Side-chain changes in a minibinder against an anti-sigma factor antagonist

The target was an anti-sigma factor antagonist from Bacillota.

Target sequence: MKNITIPENFSVEEASEYRKKLNELIENGEKDFTLDFSNCTFIDSTGLGVLVGVYKKCNELNGNFVVQSITNPQVLKIFKLTRLDKVFNIAK

Starting minibinder sequence: SRERAARLLAIYERAYREALRRARDDSPRSRNVLALFEVVRDIALPSGDFSEAEIEEVFRELLAALN

The predicted pose of the binder on its target:
């Protein structure tokens, strides 16, 4: 199980850096991820795309993908708008 | 069902076609909203967990973010 802390701003360049980091972990054999959103106050479509990509790869590898501690209302709103709050395994 | 999946896809296609018309300015905001349509298409629609009305509402809200 790999625990990843998502930064305060999970968009554009920050998300792209995490895309690379997470993809390298997957290529190195990680298939079980917990993504901690407790510090995250902003996410855009780039950030969501990173999550979707990792989610799909975890499913392909029969691994686990958990999103944890979404506390910011605007971040929660984007998950609800896209319905990812009902698709992802969301932990408190 | 196959019929429900086809109806959801048709809802997406109509909304996305309109979104493309509104997003011709190619702004960062427009690109972000178009990408959200793709997220919904790729994840929410195949899940089977959402009614047609819920999906129409999602796309209506996304279209409202464009001008």
């Amino acid at each position: 199980m790999k625990n990843i802390t998502i930064p305060e701003n999970f968009s554009v360049e920050e998300a792209s850096e995490y895309r690379k980091k997470l993809n390298e972990l997957i290529e190195n054999g990680e298939k079980d991820f917990t993504l901690d959103f407790s510090n995250c106050t902003f996410i855009d479509s780039t950030g969501l795309g990173v999550l979707v990509g990792v989610y799909k790869k975890c499913n392909e590898l029969n691994g686990n993908f958990v999103v944890q501690s979404i506390t910011n209302p605007q971040v929660l709103k984007i998950f609800k708008l896209t319905r990812l709050d009902k698709v992802f395994n969301i932990a408190k | 069902s196959r019929e429900r999946a086809a109806r959801l896809l048709a809802i997406y296609e109509r909304a996305y076609r309109e979104a493309l018309r509104r997003a011709r300015d190619d702004s960062p905001r427009s690109r972000n909203v178009l990408a959200l349509f793709e997220v919904v298409r790729d994840i929410a629609l195949p899940s089977g967990d959402f009614s047609e009305a819920e999906i129409e509402e999602v796309f209506r809200e996304l279209l409202a973010a464009l001008n």

Every structure and binding outcome here came from a computed prediction of the interface, not from a measurement.

The first variant made two changes to the binder, Ser47 to Gly in the second helix and Phe50 to Trp in the following loop. Ser47 had no consistent contact with the target, while Phe50 lay against target Arg83, Lys86 and Val87. The pair ranked about level with the starting design, which remained the baseline. Gly47 made no steady contact either, and Trp50 met the same three target residues, suggesting that a larger aromatic ring fitted but added little.

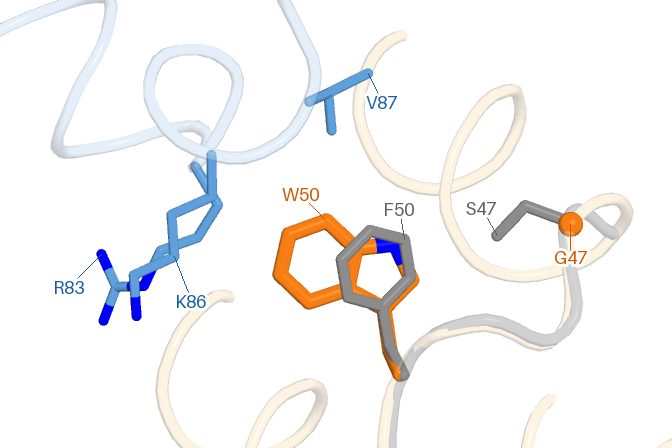
Phe50 to Trp and Ser47 to Gly, with the old binder laid onto the new pose, showing old side chains in gray, new in orange, and target Arg83, Lys86 and Val87 in blue. Dashes in these pictures mark polar contacts in a single prediction; the discussion ignores those that don't recur across predictions.

Asp49 to Lys changed a binder loop residue that had no lasting contact with the target. Predicted binding was far stronger, and this variant became the baseline. Lys49 rested against target Val87, probably helped by its longer hydrocarbon stem. Elsewhere, binder Ala35, Val39 and Ser47 gained contacts with target Ser45, Val52 and Val87, respectively, while binder Leu36 and Leu62 lost target Ser45 and Leu81. Some of the benefit may have come from this wider resettling.

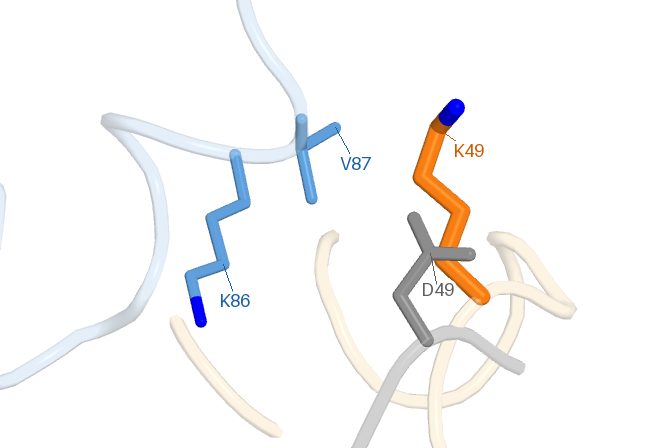
Asp49 to Lys, beside target Lys86 and Val87.

In the binder's third helix, Val58 to Tyr replaced a small branched side chain that sat against target Arg83. The variant ranked far lower and was set aside. It could not be placed reliably on the target, so its contacts were unknown. A tyrosine ring may simply have been too large for the space.

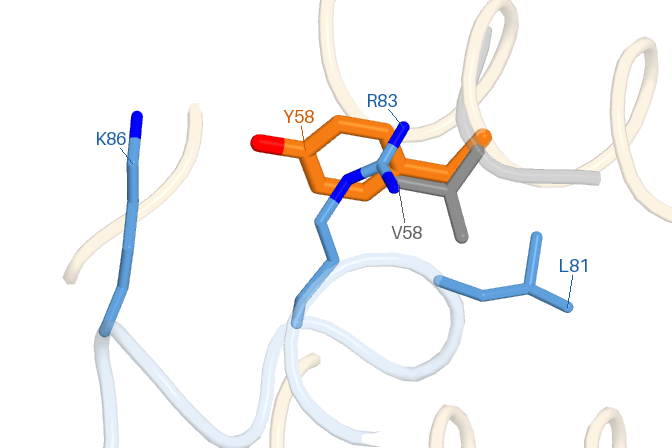
Val58 to Tyr, with target Leu81, Arg83 and Lys86.

The next variant combined Val58 to Ile with Ala65 to Leu, further along the same helix. Val58 touched target Arg83, whereas Ala65 had no regular partner on the target. This design was expected to be a stronger binder, and both changes joined Lys49 in the baseline. Ile58 kept the contact with target Arg83, and Leu65 just grazed target Leu81. A little more hydrophobic surface plausibly improved the fit, though neither change was tested alone.

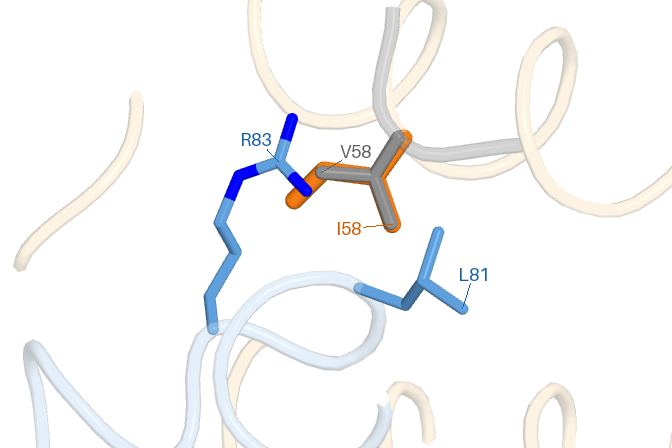
Val58 to Ile, near target Leu81 and Arg83.

Asn32 to Gln and Val39 to Leu each lengthened a side chain in the binder's second helix. Asn32 hydrogen-bonded to the backbone of target Ser45, and Val39 nestled among target Leu48, Val52, Thr82 and Leu84. Predicted binding was much weaker, so the baseline stood. Gln32 kept the backbone bond, added another to target Ser45 and touched target Asp44, but Leu39 lost target Thr82. Binder Leu36 also lost that threonine, and binder Ile43 lost target Val87. The extra length at either position may have shifted the helix, at a cost that an added hydrogen bond did not repay.

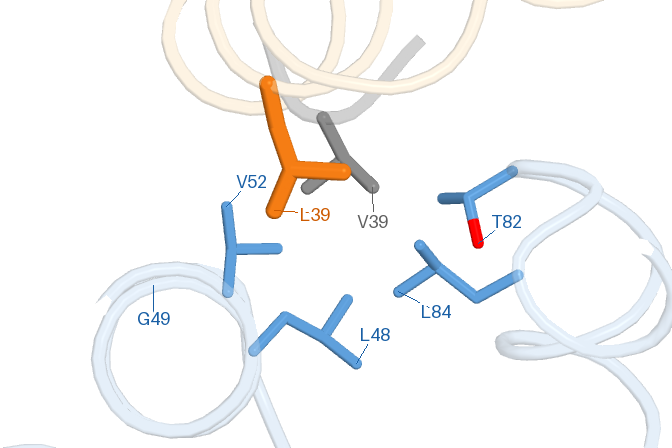
Val39 to Leu, among target Leu48, Gly49, Val52, Thr82 and Leu84.

Another variant paired Asn32 to Ser with Phe50 to Trp. The asparagine bonded to the backbone of target Ser45, and the phenylalanine covered target Arg83, Lys86 and Val87. The pair ranked far below the baseline, with no dependable bound arrangement. Since Trp50 had been tolerated earlier, suspicion fell on Ser32, perhaps too short to make the same bond. The baseline had changed in between, however, so the tryptophan could not be cleared.

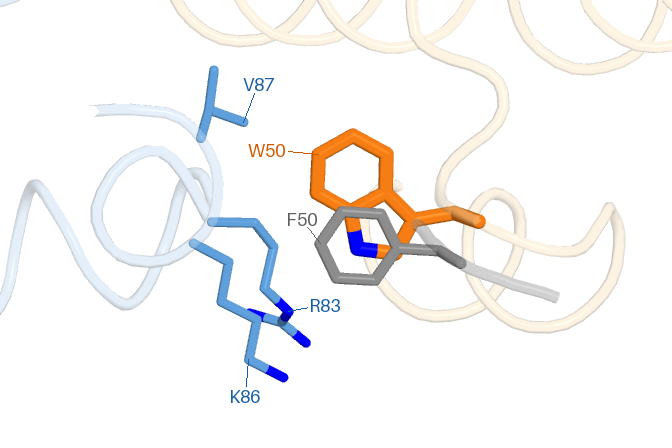
Phe50 to Trp, alongside target Arg83, Lys86 and Val87.

Glu61 to Leu altered a residue in the binder's third helix that formed a salt bridge with target Arg83. The result was expected to be a far weaker binder and was not kept. Its position on the target was uncertain. One plausible reading was that a purely hydrophobic side chain made a poor neighbour for the charged tip of the arginine.

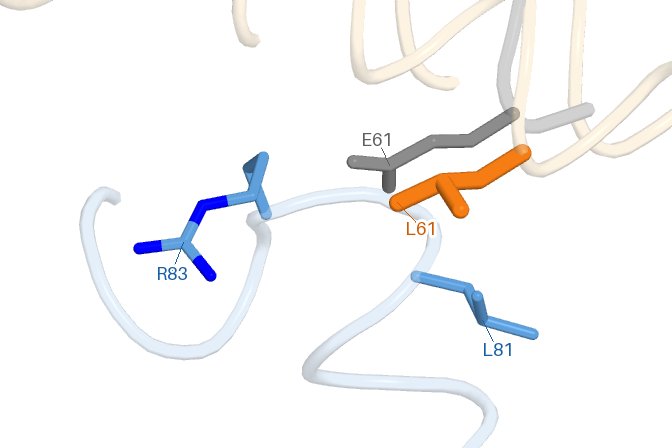
Glu61 to Leu, with target Leu81 and Arg83.

Ala35 to Leu and Phe50 to Val enlarged one binder side chain and shrank another. Ala35, in the second helix, touched target Ser45, while Phe50 spanned target Arg83, Lys86 and Val87. Predicted binding fell far below the baseline. Leu35 still met target Ser45, but Val50 reached only target Arg83, and binder Val39 lost target Leu48 and Thr82. New salt bridges from binder Glu54 and Glu57 to target Lys86 and Arg83 did not compensate. Loss of the broad ring, crowding at position 35, or both could have been responsible.

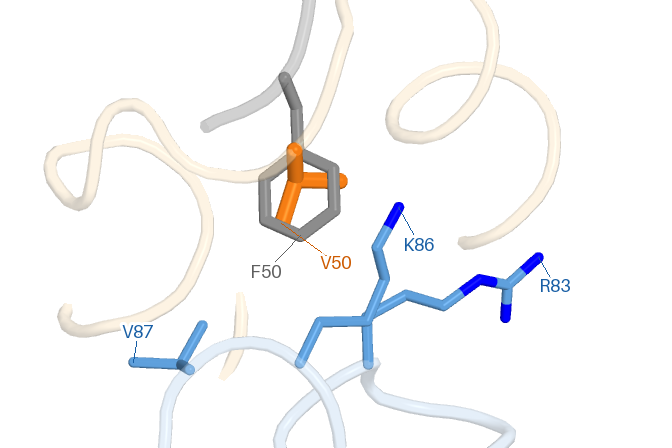
Phe50 to Val, near target Arg83, Lys86 and Val87.

With Glu61 to Ile, the binder's salt-bridge partner for target Arg83 became a side chain branched close to the backbone. This variant ranked much lower than the baseline and gave no trustworthy model of the complex. Like leucine, isoleucine offered no polar group to the arginine or to water, which may explain their similar outcomes.

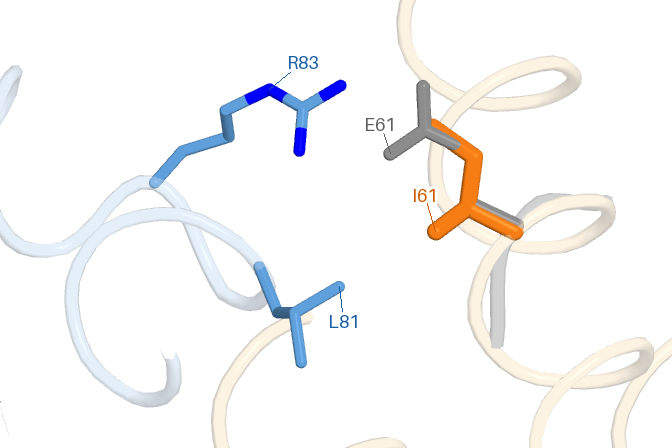
Glu61 to Ile, with the variant laid onto the earlier design's pose beside target Leu81 and Arg83.

Phe50 to Glu put an acid in place of the binder ring that lay across target Arg83, Lys86 and Val87. Predicted binding was far weaker, and the change was dropped. No convincing placement emerged. Although two of those target residues were positively charged, the site seemed to favor a broad nonpolar face against their hydrocarbon stems and the valine over an opposite charge.

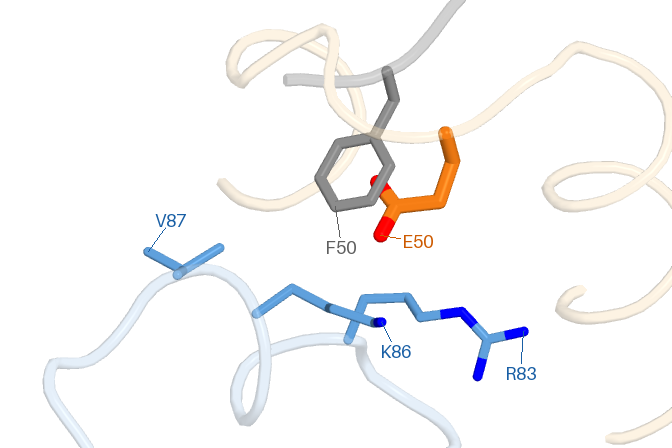
Phe50 to Glu, with target Arg83, Lys86 and Val87.

Phe50 to Leu and Glu61 to Asp kept one binder position hydrophobic and the other acidic while making both smaller. Both old residues contacted target Arg83, and Phe50 also reached target Lys86 and Val87. The variant ranked far lower than the baseline. Asp61 preserved the salt bridge and touched target Leu81, but Leu50 fell short of target Val87. Binder Leu36 and Val39 also lost target Thr82 and Val52, respectively. Reach therefore appeared to matter as well as chemical class, although the two changes could not be separated.

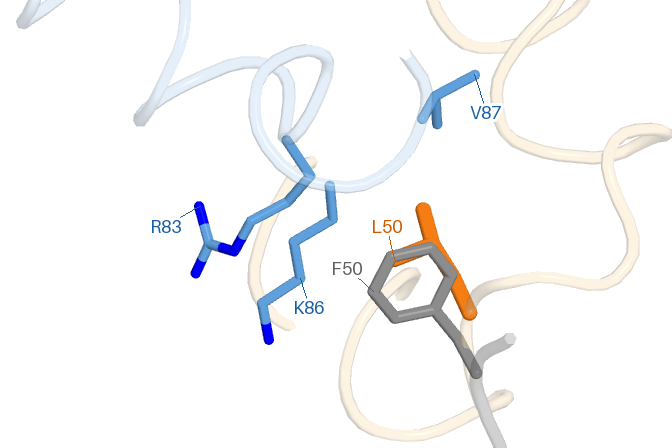
Phe50 to Leu, beside target Arg83, Lys86 and Val87.

Glu61 to Asp was then combined with Ser47 to Thr. In the baseline, Ser47 leaned on target Val87 and Glu61 paired with target Arg83. This design was expected to be a weaker binder, by a smaller margin than the previous one, and was not adopted. Thr47 only brushed target Val87, while Asp61 held the salt bridge. Binder Leu36 and Val39 again lost target Thr82 and Val52, hinting that the shorter acid might have pulled the binder into a less favorable position.

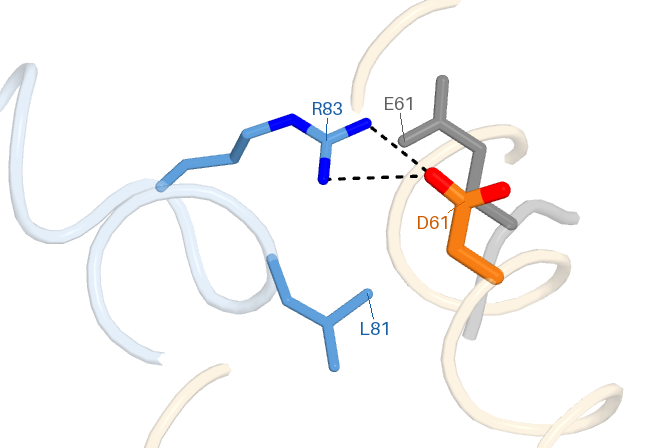
Glu61 to Asp, near target Leu81 and Arg83.

Ile43 to Tyr and Glu61 to Trp brought two large rings into the binder. Ile43, in the second helix, contacted target Val52, Tyr55, Leu84 and Val87, and Glu61 made the salt bridge to target Arg83. Predicted binding was much weaker than for the baseline, and the complex could not be modelled with confidence. Either ring might have crowded the interface, and position 61 had again become largely hydrophobic.

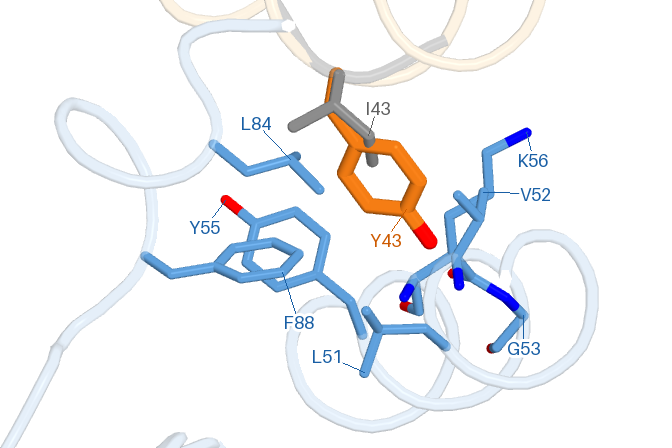
Ile43 to Tyr, with the variant laid onto the earlier design's pose among target Leu51, Val52, Gly53, Tyr55, Lys56, Leu84 and Phe88.

Ala35 to Gly and Ile43 to Ala trimmed two side chains on the binder's second helix. Ala35 sat against target Ser45, and Ile43 against target Val52, Tyr55, Leu84 and Val87. The variant ranked higher and became the baseline. Gly35 only skimmed target Ser45, Ala43 retained just target Val52, and binder Val39 and Lys49 lost target Val52 and Val87. In exchange, binder Asn32 formed further hydrogen bonds with target Ser45, and binder Leu36 regained contact with that serine. Less bulk may have let the helix settle better there, though the gain could be credited only to the pair.

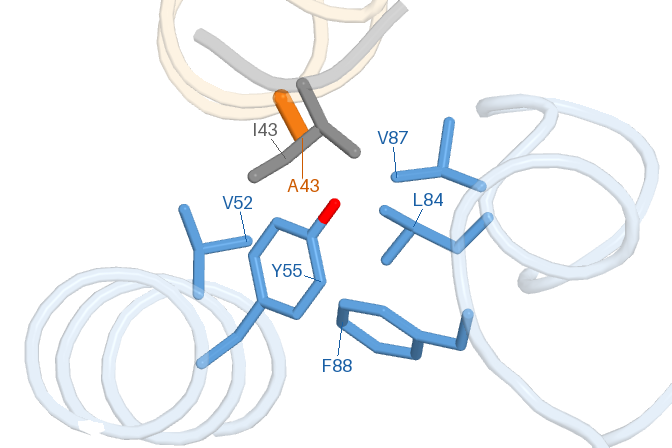
Ile43 to Ala, with target Val52, Tyr55, Leu84, Val87 and Phe88.

On the same helix, Val40 to His replaced a compact hydrophobic residue that touched target Thr82. A far weaker binder was predicted, so the valine stayed. His40 hydrogen-bonded to the backbone of target Thr82 and lay against target Arg83. Those contacts did not explain the drop, although partly burying a larger, polar ring may have cost more than the bond returned.

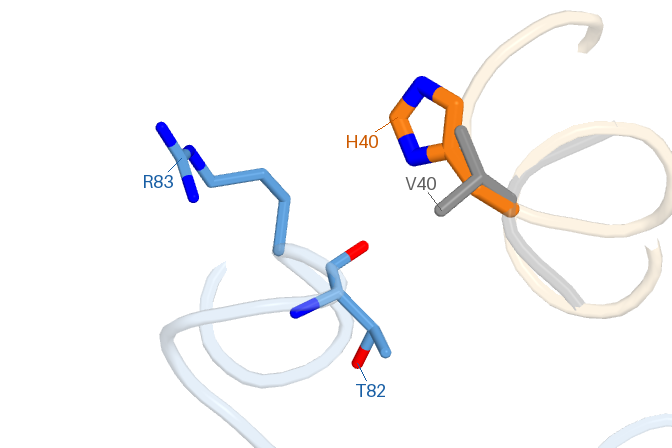
Val40 to His, beside target Thr82 and Arg83.

Glu57 to Tyr and Glu61 to Gln removed two negative charges from the binder's third helix. Glu57 had only glancing contact with target Arg83, while Glu61 formed the salt bridge to it. Predicted binding was essentially unchanged, and the baseline was retained. Tyr57 found no steady partner, and Gln61 lightly touched target Leu81. The salt bridge was thus dispensable in this setting, suggesting that the losses with Leu61 and Ile61 had more to do with polarity or shape than with charge alone.

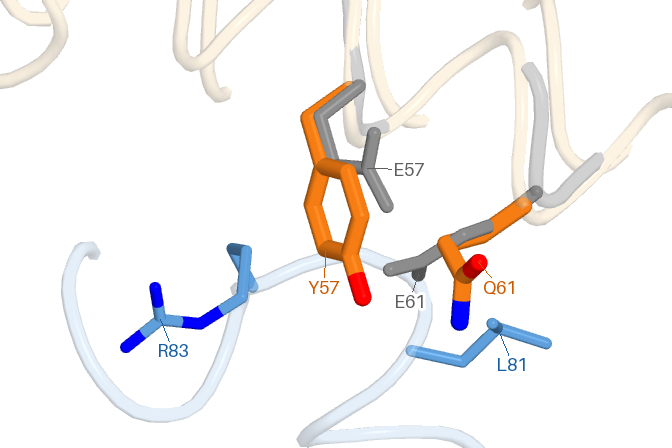
Glu61 to Gln and Glu57 to Tyr, with target Leu81 and Arg83.

Asp42 to Leu changed a residue in the binder's second helix that had faint contact with target Val52 and Lys56. It ranked about the same as the baseline and was not carried forward. Leu42 hydrogen-bonded through its backbone to target Lys56, while binder Lys49 traded a bond to the backbone of target Lys86 for contact with target Val87. The new hydrophobic side chain apparently found little to grip.

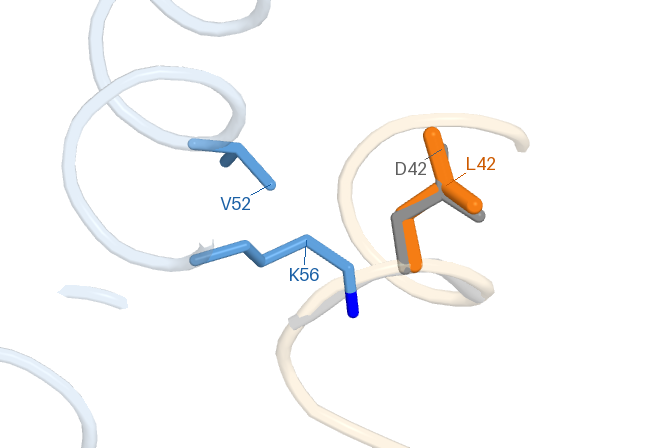
Asp42 to Leu, near target Val52 and Lys56.

Asn32 to His replaced the binder residue that hydrogen-bonded with both the backbone and side chain of target Ser45. The variant was expected to bind about as well as the baseline, which stayed in place. His32 lay against target Asp44 and Ser45 and kept the bonds involving either backbone, but lost the one between side chains. The ring's added contact may have offset that loss.

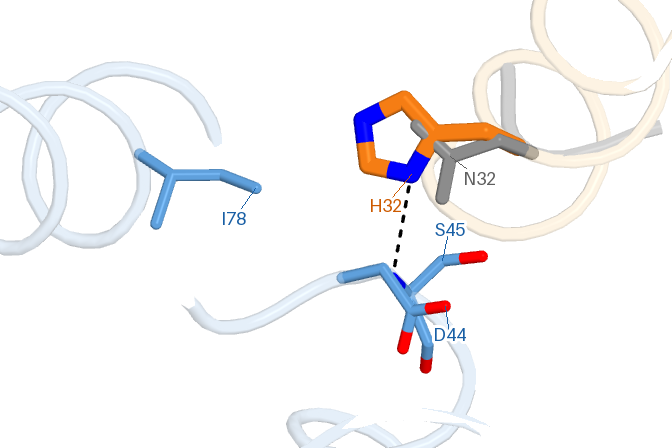
Asn32 to His, with target Asp44, Ser45 and Ile78.

The best design overall carried Ala35 to Gly, Ile43 to Ala, Asp49 to Lys, Val58 to Ile and Ala65 to Leu. It ranked far higher than the starting design, and its interface was predicted with confidence.

Final minibinder sequence: SRERAARLLAIYERAYREALRRARDDSPRSRNVLGLFEVVRDAALPSGKFSEAEIEEIFRELLALLN

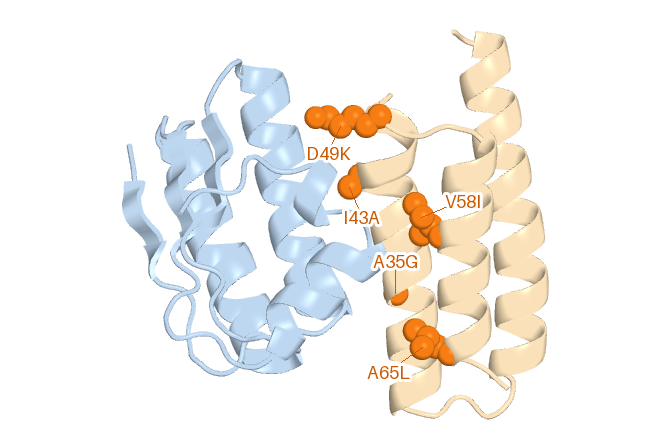
The whole final complex, with the target in pale blue, the binder in pale orange and the side chains that differ from the start as orange spheres.

Along the binder's second helix, the predictions favored Asn or His at position 32 to hydrogen-bond with target Ser45, followed by a hydrophobic face of Leu36, Val39 and Val40 against target Leu48, Ile78, Thr82 and Leu84. Small residues at binder positions 35 and 43, facing target Ser45 and Val52, were favored as a pair.

In the binder's loop, the predictions favored Lys over Asp at position 49, the clearest gain from a single change, and an aromatic ring at position 50 to span target Arg83, Lys86 and Val87. In the third helix they favored Ile58 against target Arg83 together with Leu65, while binder Leu62 covered target Leu81. Binder position 61 did best with a long polar side chain, either Glu or, alongside Tyr57, Gln.

The predictions argued against His40, Tyr58, Glu50 and hydrophobic residues at position 61 of the binder. On the less certain evidence of paired changes, they also disfavored Ser or Gln at 32, extra bulk at 35, 39 or 43, smaller aliphatic residues at 50 and Asp at 61. Across the series, a suitable side-chain size and polarity seemed to count for more in predicted binding than an extra hydrogen bond or salt bridge.